# Reading the interface of a minibinder for 8-oxo-dGTP diphosphatase

Target, a bacterial 8-oxo-dGTP diphosphatase: MLMVVAVAMVDRDGRILVQQRPEGRAMAGLWEFPGGKLEAGETPEQALVRELAEELAIDVEEACLAPACFASDTLGEKHLLLLLYVCRKWRGTPVAQEASALRWVRPAQLHALDMPPADKPLIGLLEALV

Starting binder, 72 residues: QTEKENTALTERFLRRMYWQMGYRFVSGEETDDPPPFNSVNVGAADRVVEGNDEEVWLLGNVFRFRRRDADQ

This is the structural model for those sequences.
């Protein structure tokens, strides 16, 4: 099983940050929640704090990462478990250090984005929570 | 990551998520059993909600929670 963590960054206007996968990677051009895989010895929150610094140049306190929902891409032999957090407080202004673009969208607009299969199930669940 | 590590991390996430919903963790265990007939599939898990109790059936495990104010 592969465990991946992601975060919905929610601004004061209730918009959610998504990032566009860069060219030269699988699913290039698709929009996703910021996040990534855990490294050895990390908690999910530690992994997110590291990923947000690396991907967006922001500083986030672990206490500000609230577990929100989760989804799996498959059942049976091999699973991806995607853990989604919500974060409403951070230091710095997000800048794309790896992604080709950033976008702030209203939750309802997430359905109109081309997103990876793993991220799509989270949209409906997230809308119920934000 | 090992199966044991994955179970521990999943439990950690669920405990925090349910705590925010007003629940405390009761127990977690491995199971070969299928989810109960009265369970409801929600994303990657099957849930059983009975009064003040909730069970989450996920990836060969059952995690059990109880509303914190159930005895008040």
């Amino acid at each position: 099983m592969l465990m991946v963590v992601a975060v919905a960054m929610v601004d004061r206007d209730g918009r959610i940050l998504v990032q566009q996968r860069p060219e030269g990677r699988a699913m290039a051009g698709l929009w996703e929640f910021p996040g990534g895989k855990l490294e050895a010895g990390e908690t999910p929150e530690q992994a997110l704090v590291r990923e947000l610094a690396e991907e967006l140049a922001i500083d986030v306190e672990e206490a500000c990462l609230a577990p929100a929902c989760f989804a799996s891409d498959t059942l049976g032999e091999k699973h991806l478990l995607l853990l989604l957090y919500v974060c409403r407080k951070w230091r710095g202004t997000p800048v794309a250090q790896e992604a080709s673009a950033l976008r702030w969208v209203r939750p309802a607009q997430l359905h109109a984005l081309d997103m990876p299969p793993a991220d799509k199930p989270l949209i409906g669940l997230l809308e119920a929570l934000v | 990551q090992t199966e044991k590590e994955n179970t521990a991390l999943t439990e950690r996430f669920l405990r925090r998520m349910y705590w925010q919903m007003g629940y405390r963790f009761v127990s977690g265990e491995e199971t070969d059993d299928p989810p109960p007939f009265n369970s409801v599939n929600v994303g990657a898990a099957d849930r059983v909600v009975e009064g003040n109790d909730e069970e989450v059936w996920l990836l060969g495990n059952v995690f059990r929670f109880r509303r914190r104010d159930a005895d008040q």

The site is a largely hydrophobic sheet surface that includes target Pro67 to Ser72, Leu81, Leu83 and Tyr85, bordered by Pro44 and Glu45 in one helix and Leu125 in another. The binder meets it with its first helix and nearby strands and loops.

All structures and outcomes here are computed rather than measured, with each effect drawn from a comparison of modelled interfaces. Each design is made from, and judged against, the best so far, called the incumbent. Edits always refer to the binder.

## The helix and the loop at the sheet edge

Does p.Asn6Glu leave the target bound more firmly than the starting design does?

Prediction: No, about as firmly. Glutamate rests against target Met1 as asparagine does, so this helix position seems to tolerate a charge. The start remains the incumbent.

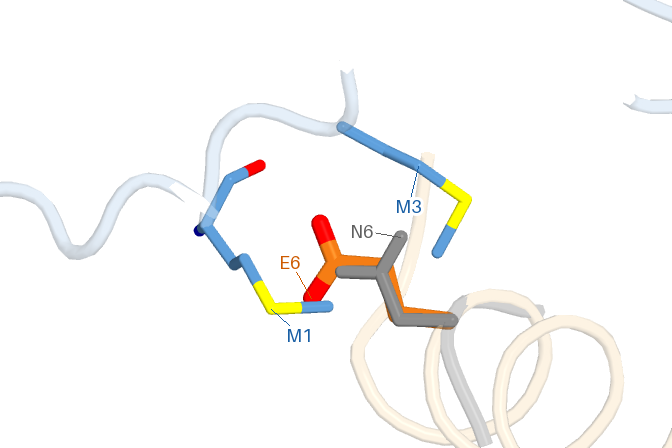
The p.Asn6Glu edit beside target Met1 and Met3, with the old side chain gray, the new one orange and target residues blue. Dashes in these pictures mark polar contacts in a single prediction; some don't hold up in repeat predictions, and the text doesn't count them.

Would one anticipate weaker binding from p.Arg12Glu?

Prediction: No, comparable binding is anticipated. Binder Arg12, on the helix, touches target Thr43 and forms a salt bridge with Glu45. Glutamate keeps neither contact, which suggests that the bridge contributes little. The edit is not kept.

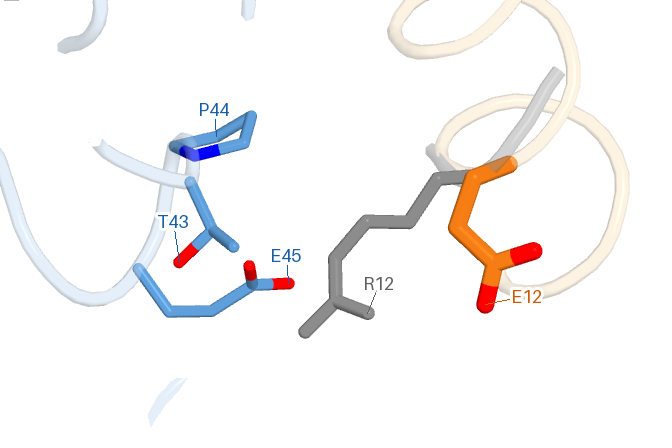
The p.Arg12Glu edit near target Thr43, Pro44 and Glu45.

What is the expected binding outcome of p.Gly43Ala?

Prediction: Likely improved, and this design becomes the incumbent. The loop glycine has no lasting contact, whereas alanine sits against target Ala71 and makes a backbone-to-backbone hydrogen bond with Ser72. Binder Met17, Val42 and Arg47 gain contacts with target Cys69, Leu125 and Phe70, respectively, while binder Arg12 and Ala44 lose some packing. A small side chain may settle the loop against the sheet edge.

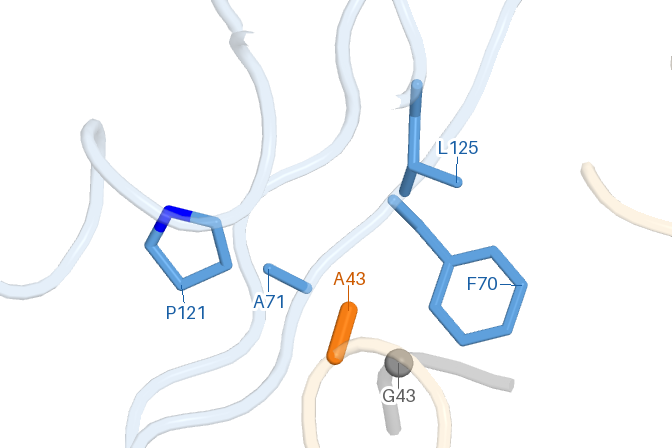
The p.Gly43Ala edit among target Phe70, Ala71, Pro121 and Leu125.

What does p.Met17His do to target engagement?

Prediction: Probably weakens it. On the helix, methionine lies along target Pro67, Ala68, Cys69 and Phe70. Histidine trades that packing for a hydrogen bond to the Ala68 backbone, apparently a poor substitute for a flexible nonpolar chain. Binder Met17 stays.

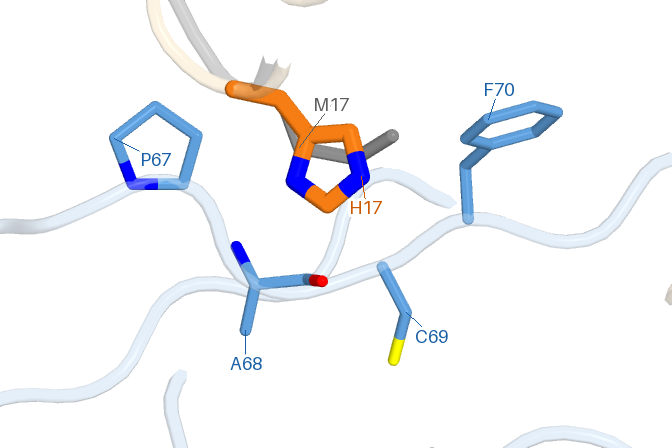
The p.Met17His edit beside target Pro67 through Phe70.

Is p.Leu9Val + p.Arg12Tyr + p.Asp46Trp worth making?

Prediction: Probably not; binding is predicted to fall sharply. Binder Val9 keeps leucine's contacts with target Met3 and Pro44 and adds Leu38. Binder Tyr12 replaces the salt bridge to target Glu45 with packing and a hydrogen bond, while strand position 46 makes no steady contact either way. The pose shifts and the binder loop loses its hold on target Ser72, but no single edit can be blamed.

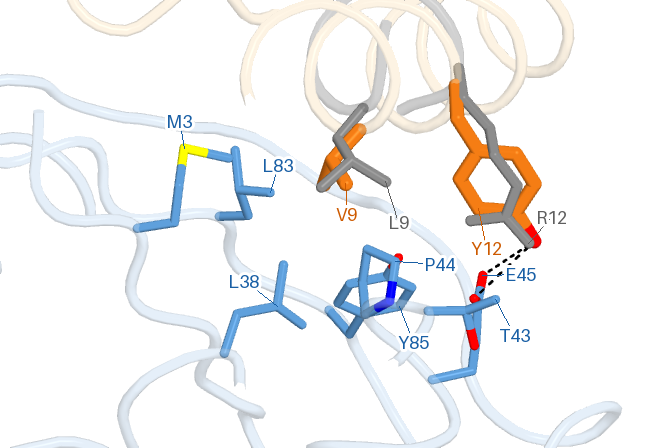
The p.Leu9Val and p.Arg12Tyr edits near target Met3, Leu38, Pro44 and Glu45.

## Around the target's N-terminus and along the helix

Should p.Asn6Ser bind the target worse than the incumbent?

Prediction: No, about the same. The shorter serine only grazes target Met1 and Met3, so asparagine's closer fit against Met1 appears dispensable. The incumbent stands.

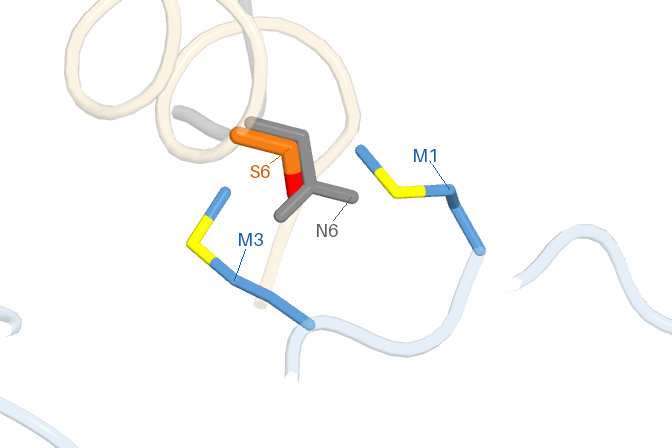
The p.Asn6Ser edit beside target Met1 and Met3.

Is the target held more firmly after p.Asn6Gln + p.Leu14Pro + p.Arg16Ala?

Prediction: No, far less firmly. In the incumbent, Asn6 touches target Met1, Leu14 meets target Phe70, and Arg16 pairs with target Glu45 while resting on Pro67. The variant cannot be placed reliably, so its contacts are unknown. Proline may disrupt the helix and alanine cannot form the salt bridge, but these effects are not separated.

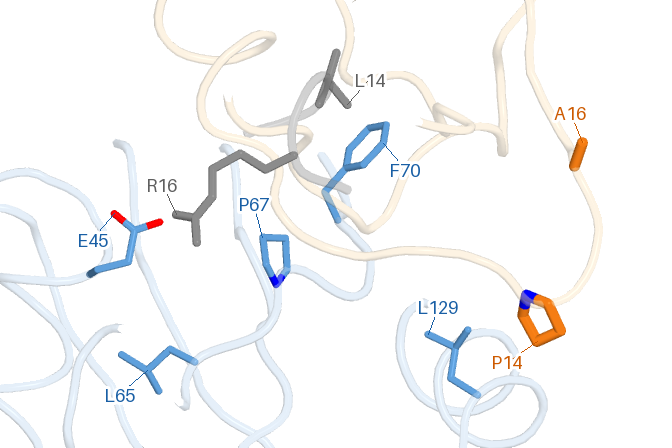
The p.Arg16Ala and p.Leu14Pro edits, overlaid on the earlier pose, near target Glu45, Pro67 and Phe70.

Would one expect p.Leu59Lys to bind less well?

Prediction: No, comparable binding is expected. This loop leucine lies against target Met1, His79 and Leu81. Lysine keeps the Met1 contact and hydrogen-bonds to target Ser72 and His79, perhaps offsetting the lost packing. Leucine is retained.

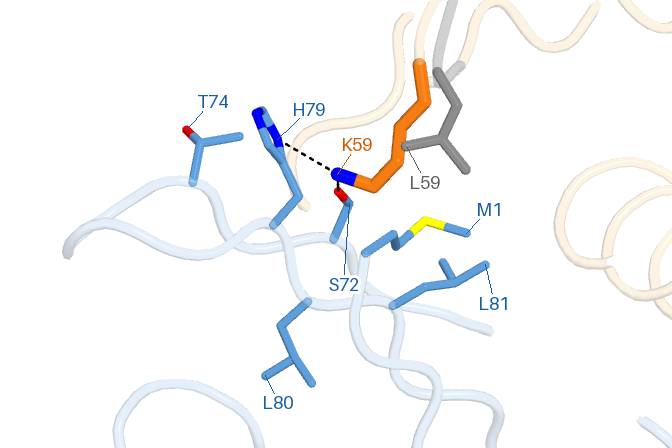
The p.Leu59Lys edit among target Met1, Ser72, His79 and Leu81.

## The sheet face and its edge

How is p.Val42Leu expected to compare with the incumbent?

Prediction: Likely comparable in binding. Either side chain reaches from the binder's second strand to target Leu125, and the extra carbon finds no new partner. Valine stays.

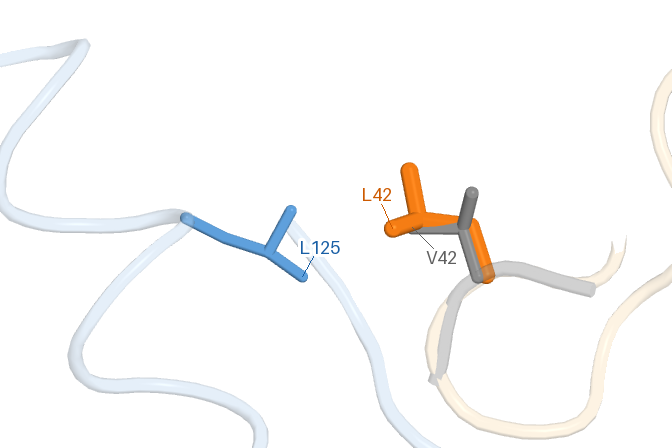
The p.Val42Leu edit beside target Leu125.

What follows for engagement from p.Ala43Ser + p.Ala45Glu + p.Arg47Trp?

Prediction: Probably no change. Binder Ser43 gives up alanine's packing on target Ala71 and its backbone bond to Ser72, only brushing Phe70 and Leu125. Binder strand positions 45 and 47 both lose target Phe70. The contacts do not explain the even result, though it suggests that the backbone bond is not essential. These edits are not kept.

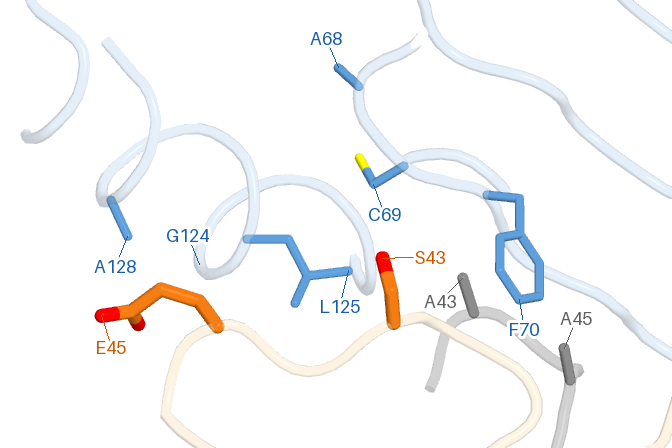
The p.Ala43Ser and p.Ala45Glu edits near target Phe70 and Leu125, with the old binder overlaid on the new pose.

Is there anything to gain from p.Phe13Gln?

Prediction: Probably not; a large loss of binding is predicted. From the helix, binder Phe13 nestles among target Pro67, Cys69, Phe70, Leu83 and Tyr85. With polar glutamine, no dependable pose emerges, suggesting that the ring anchors the binder in this hydrophobic patch.

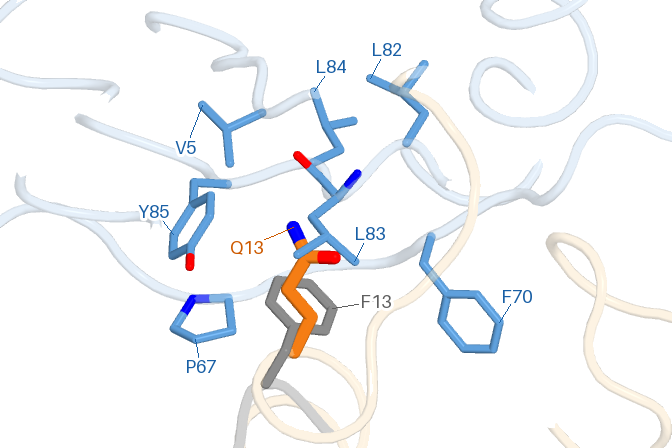
The p.Phe13Gln edit, overlaid on the earlier pose, among target Pro67, Phe70, Leu83 and Tyr85.

Should the p.Ala43Leu design bind worse than the incumbent?

Prediction: Yes, worse. Leucine reaches target Leu125 but abandons alanine's contacts with Ala71 and Ser72. Binder Val42 also loses target Leu125, and binder Arg47 loses target Phe70. The larger side chain may not fit where alanine sits.

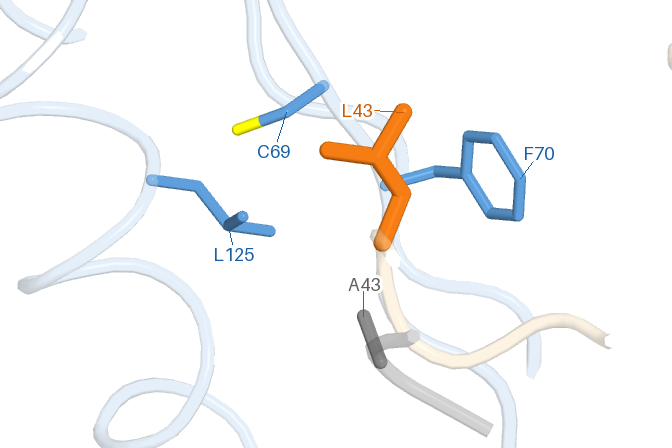
The p.Ala43Leu edit near target Cys69, Phe70 and Leu125, with the old binder overlaid on the new pose.

Does p.Ala44Gly give a firmer hold on the target?

Prediction: Yes, a far firmer one, and this design becomes the incumbent. Alanine rests on target Ser72 and glycine scarcely reaches it, so the contacts do not explain the gain. Glycine may relieve crowding or permit a loop conformation that is strained for alanine.

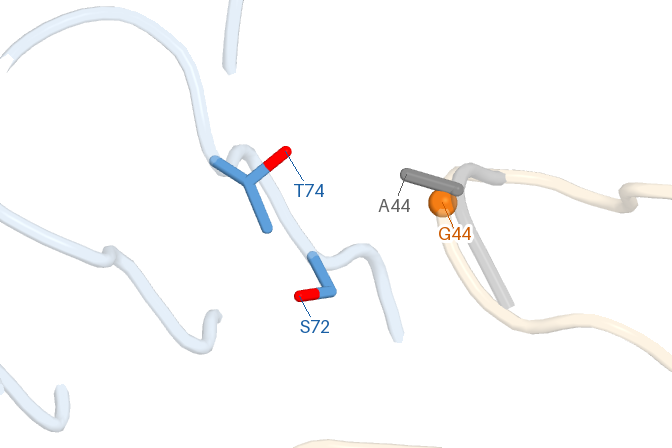
The p.Ala44Gly edit beside target Ser72 and Thr74.

## The Glu45 rim and the Phe70 patch

Would one anticipate poorer binding from p.Leu14Gln + p.Arg16Phe + p.Val42Met?

Prediction: Yes, much weaker binding is anticipated. The original residues meet target Phe70, Glu45 with Pro67, and Leu125, respectively; the variant has no trustworthy placement. A polar group beside Phe70 and the loss of a positive charge beside Glu45 are plausible costs, though neither is isolated.

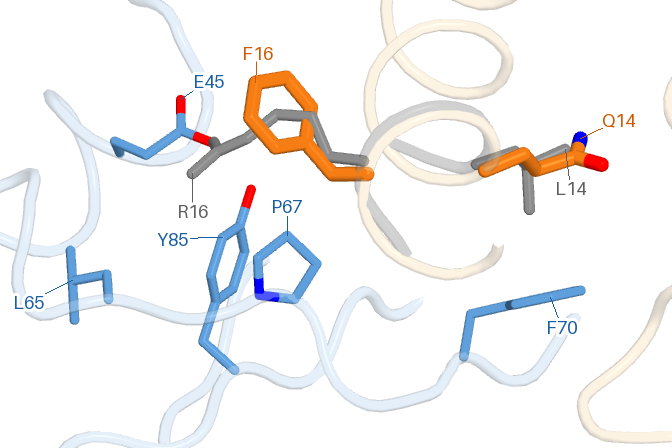
The p.Arg16Phe and p.Leu14Gln edits, overlaid on the earlier pose, near target Glu45, Pro67 and Phe70.

What binding outcome is expected from p.Arg12Tyr alone?

Prediction: Likely comparable to the incumbent, which stays. Tyrosine lies against target Pro44 and Glu45 and hydrogen-bonds to the latter, replacing arginine's salt bridge. As with glutamate earlier, this rim position seems to accept quite different chemistry.

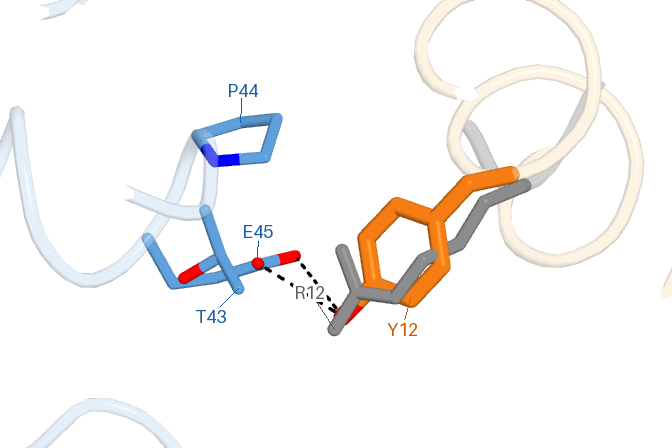
The p.Arg12Tyr edit near target Thr43, Pro44 and Glu45.

How does p.Gln1Tyr + p.Ala43Val + p.Ala45Ile affect engagement?

Prediction: It probably becomes far weaker. Where glutamine only skims the target, binder Tyr1 meets target Leu38 and Ala40 and hydrogen-bonds to the nearby backbone. Binder Val43 keeps alanine's contacts and adds target Pro121 and Leu125, while binder Ile45 extends from target Phe70 to Ala71 and Ser72. However, binder Val42 and Leu58 lose target Leu125 and Phe70, respectively. The branched side chains may crowd the sheet edge, but the contacts do not settle the cause.

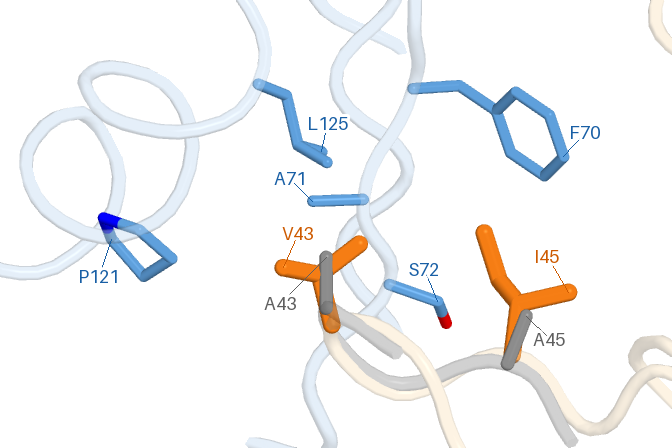
The p.Ala43Val and p.Ala45Ile edits among target Phe70, Ala71, Ser72, Pro121 and Leu125.

Is p.Arg12Glu + p.Arg16Lys + p.Ala45Ile worthwhile?

Prediction: Probably not; binding is predicted to fall. Binder position 12 loses its bridge to target Glu45, while Lys16 preserves arginine's contacts with target Glu45 and Pro67. Binder Ile45 again spreads along the sheet edge, and binder Val56 again replaces Leu58 against target Phe70. That recurrence makes isoleucine a suspect without isolating it.

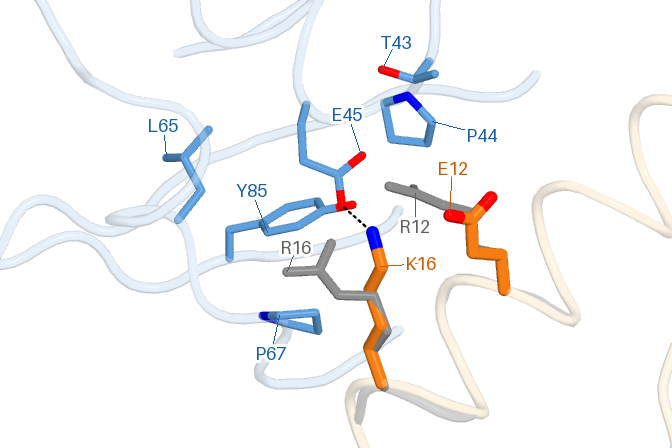
The p.Arg16Lys and p.Arg12Glu edits near target Thr43, Glu45 and Pro67.

Should p.Arg12Asn + p.Arg16Lys + p.Leu59Asp bind worse than the incumbent?

Prediction: Yes, far worse. The incumbent's arginines both pair with target Glu45, and its Leu59 covers target Met1, His79 and Leu81. The variant yields no convincing pose. Lysine is tolerated at binder position 59, but short, negative aspartate may suit that partly nonpolar surface less well; the helix edits could also contribute.

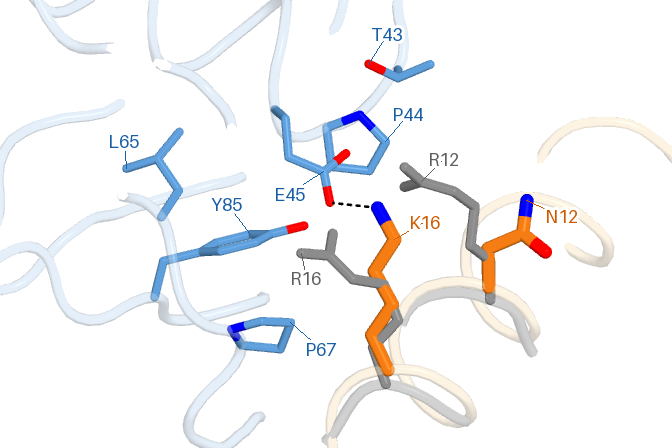
The p.Arg16Lys and p.Arg12Asn edits near target Glu45, Leu65 and Pro67.

Does p.Gln1Met + p.Leu9Val + p.Arg12Tyr leave the target more firmly bound?

Prediction: Yes, more firmly, and all three edits are kept. Binder Met1 settles on target Leu38, where glutamine only brushes Glu39 and Gly41. The incumbent's Leu9 touches just target Met3, whereas valine also meets Leu38 and Pro44. Binder Tyr12 again exchanges the salt bridge for packing on target Pro44 and Glu45 and a hydrogen bond. Broader nonpolar coverage may explain the gain, but no edit earns sole credit. The same valine and tyrosine fare badly alongside p.Asp46Trp in the Ala44 background, so context appears to matter.

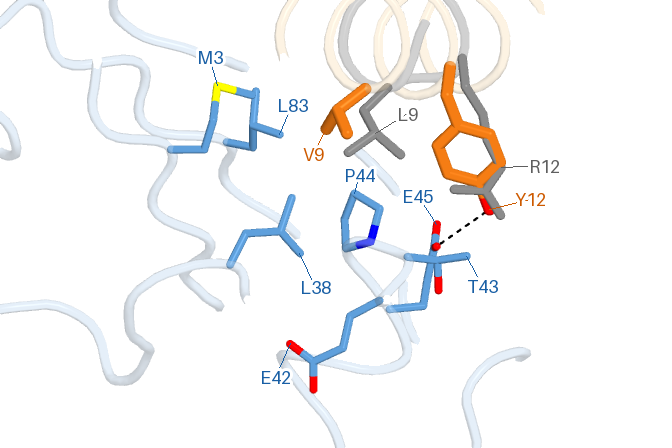
The p.Leu9Val and p.Arg12Tyr edits among target Met3, Leu38, Pro44 and Glu45.

## The whole interface

The best design carries p.Gln1Met + p.Leu9Val + p.Arg12Tyr + p.Gly43Ala + p.Ala44Gly and is predicted to bind far better than the start, with a confidently modelled interface.

Final binder: MTEKENTAVTEYFLRRMYWQMGYRFVSGEETDDPPPFNSVNVAGADRVVEGNDEEVWLLGNVFRFRRRDADQ

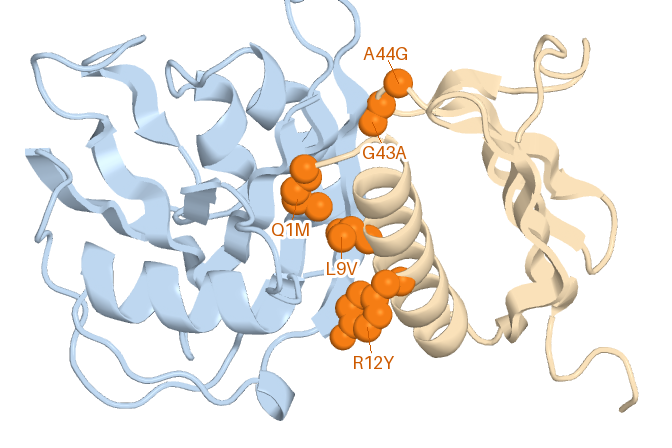
The final complex, with the target pale blue, the binder pale orange and side chains that differ from the start as orange spheres.

The predictions favor a hydrophobic helix face over target Pro67 to Phe70, with aromatic Phe13 and flexible, nonpolar Met17 on the binder. They also favor keeping binder Leu14 against target Phe70 and binder Arg16 against target Glu45, although that evidence comes only from combined edits. At the sheet edge they favor small binder residues: alanine at 43, glycine at 44 and, less certainly, alanine at 45. Near target Leu38 and Pro44, binder Met1, Val9 and Tyr12 are favored as a group.

Binder positions 6, 12, 42 and 59 tolerate the single edits tried. The predictions argue against polar replacements at 13 or 17 and leucine at 43 and, more tentatively, against proline in the helix, isoleucine at 45, tryptophan at 46 and aspartate at 59.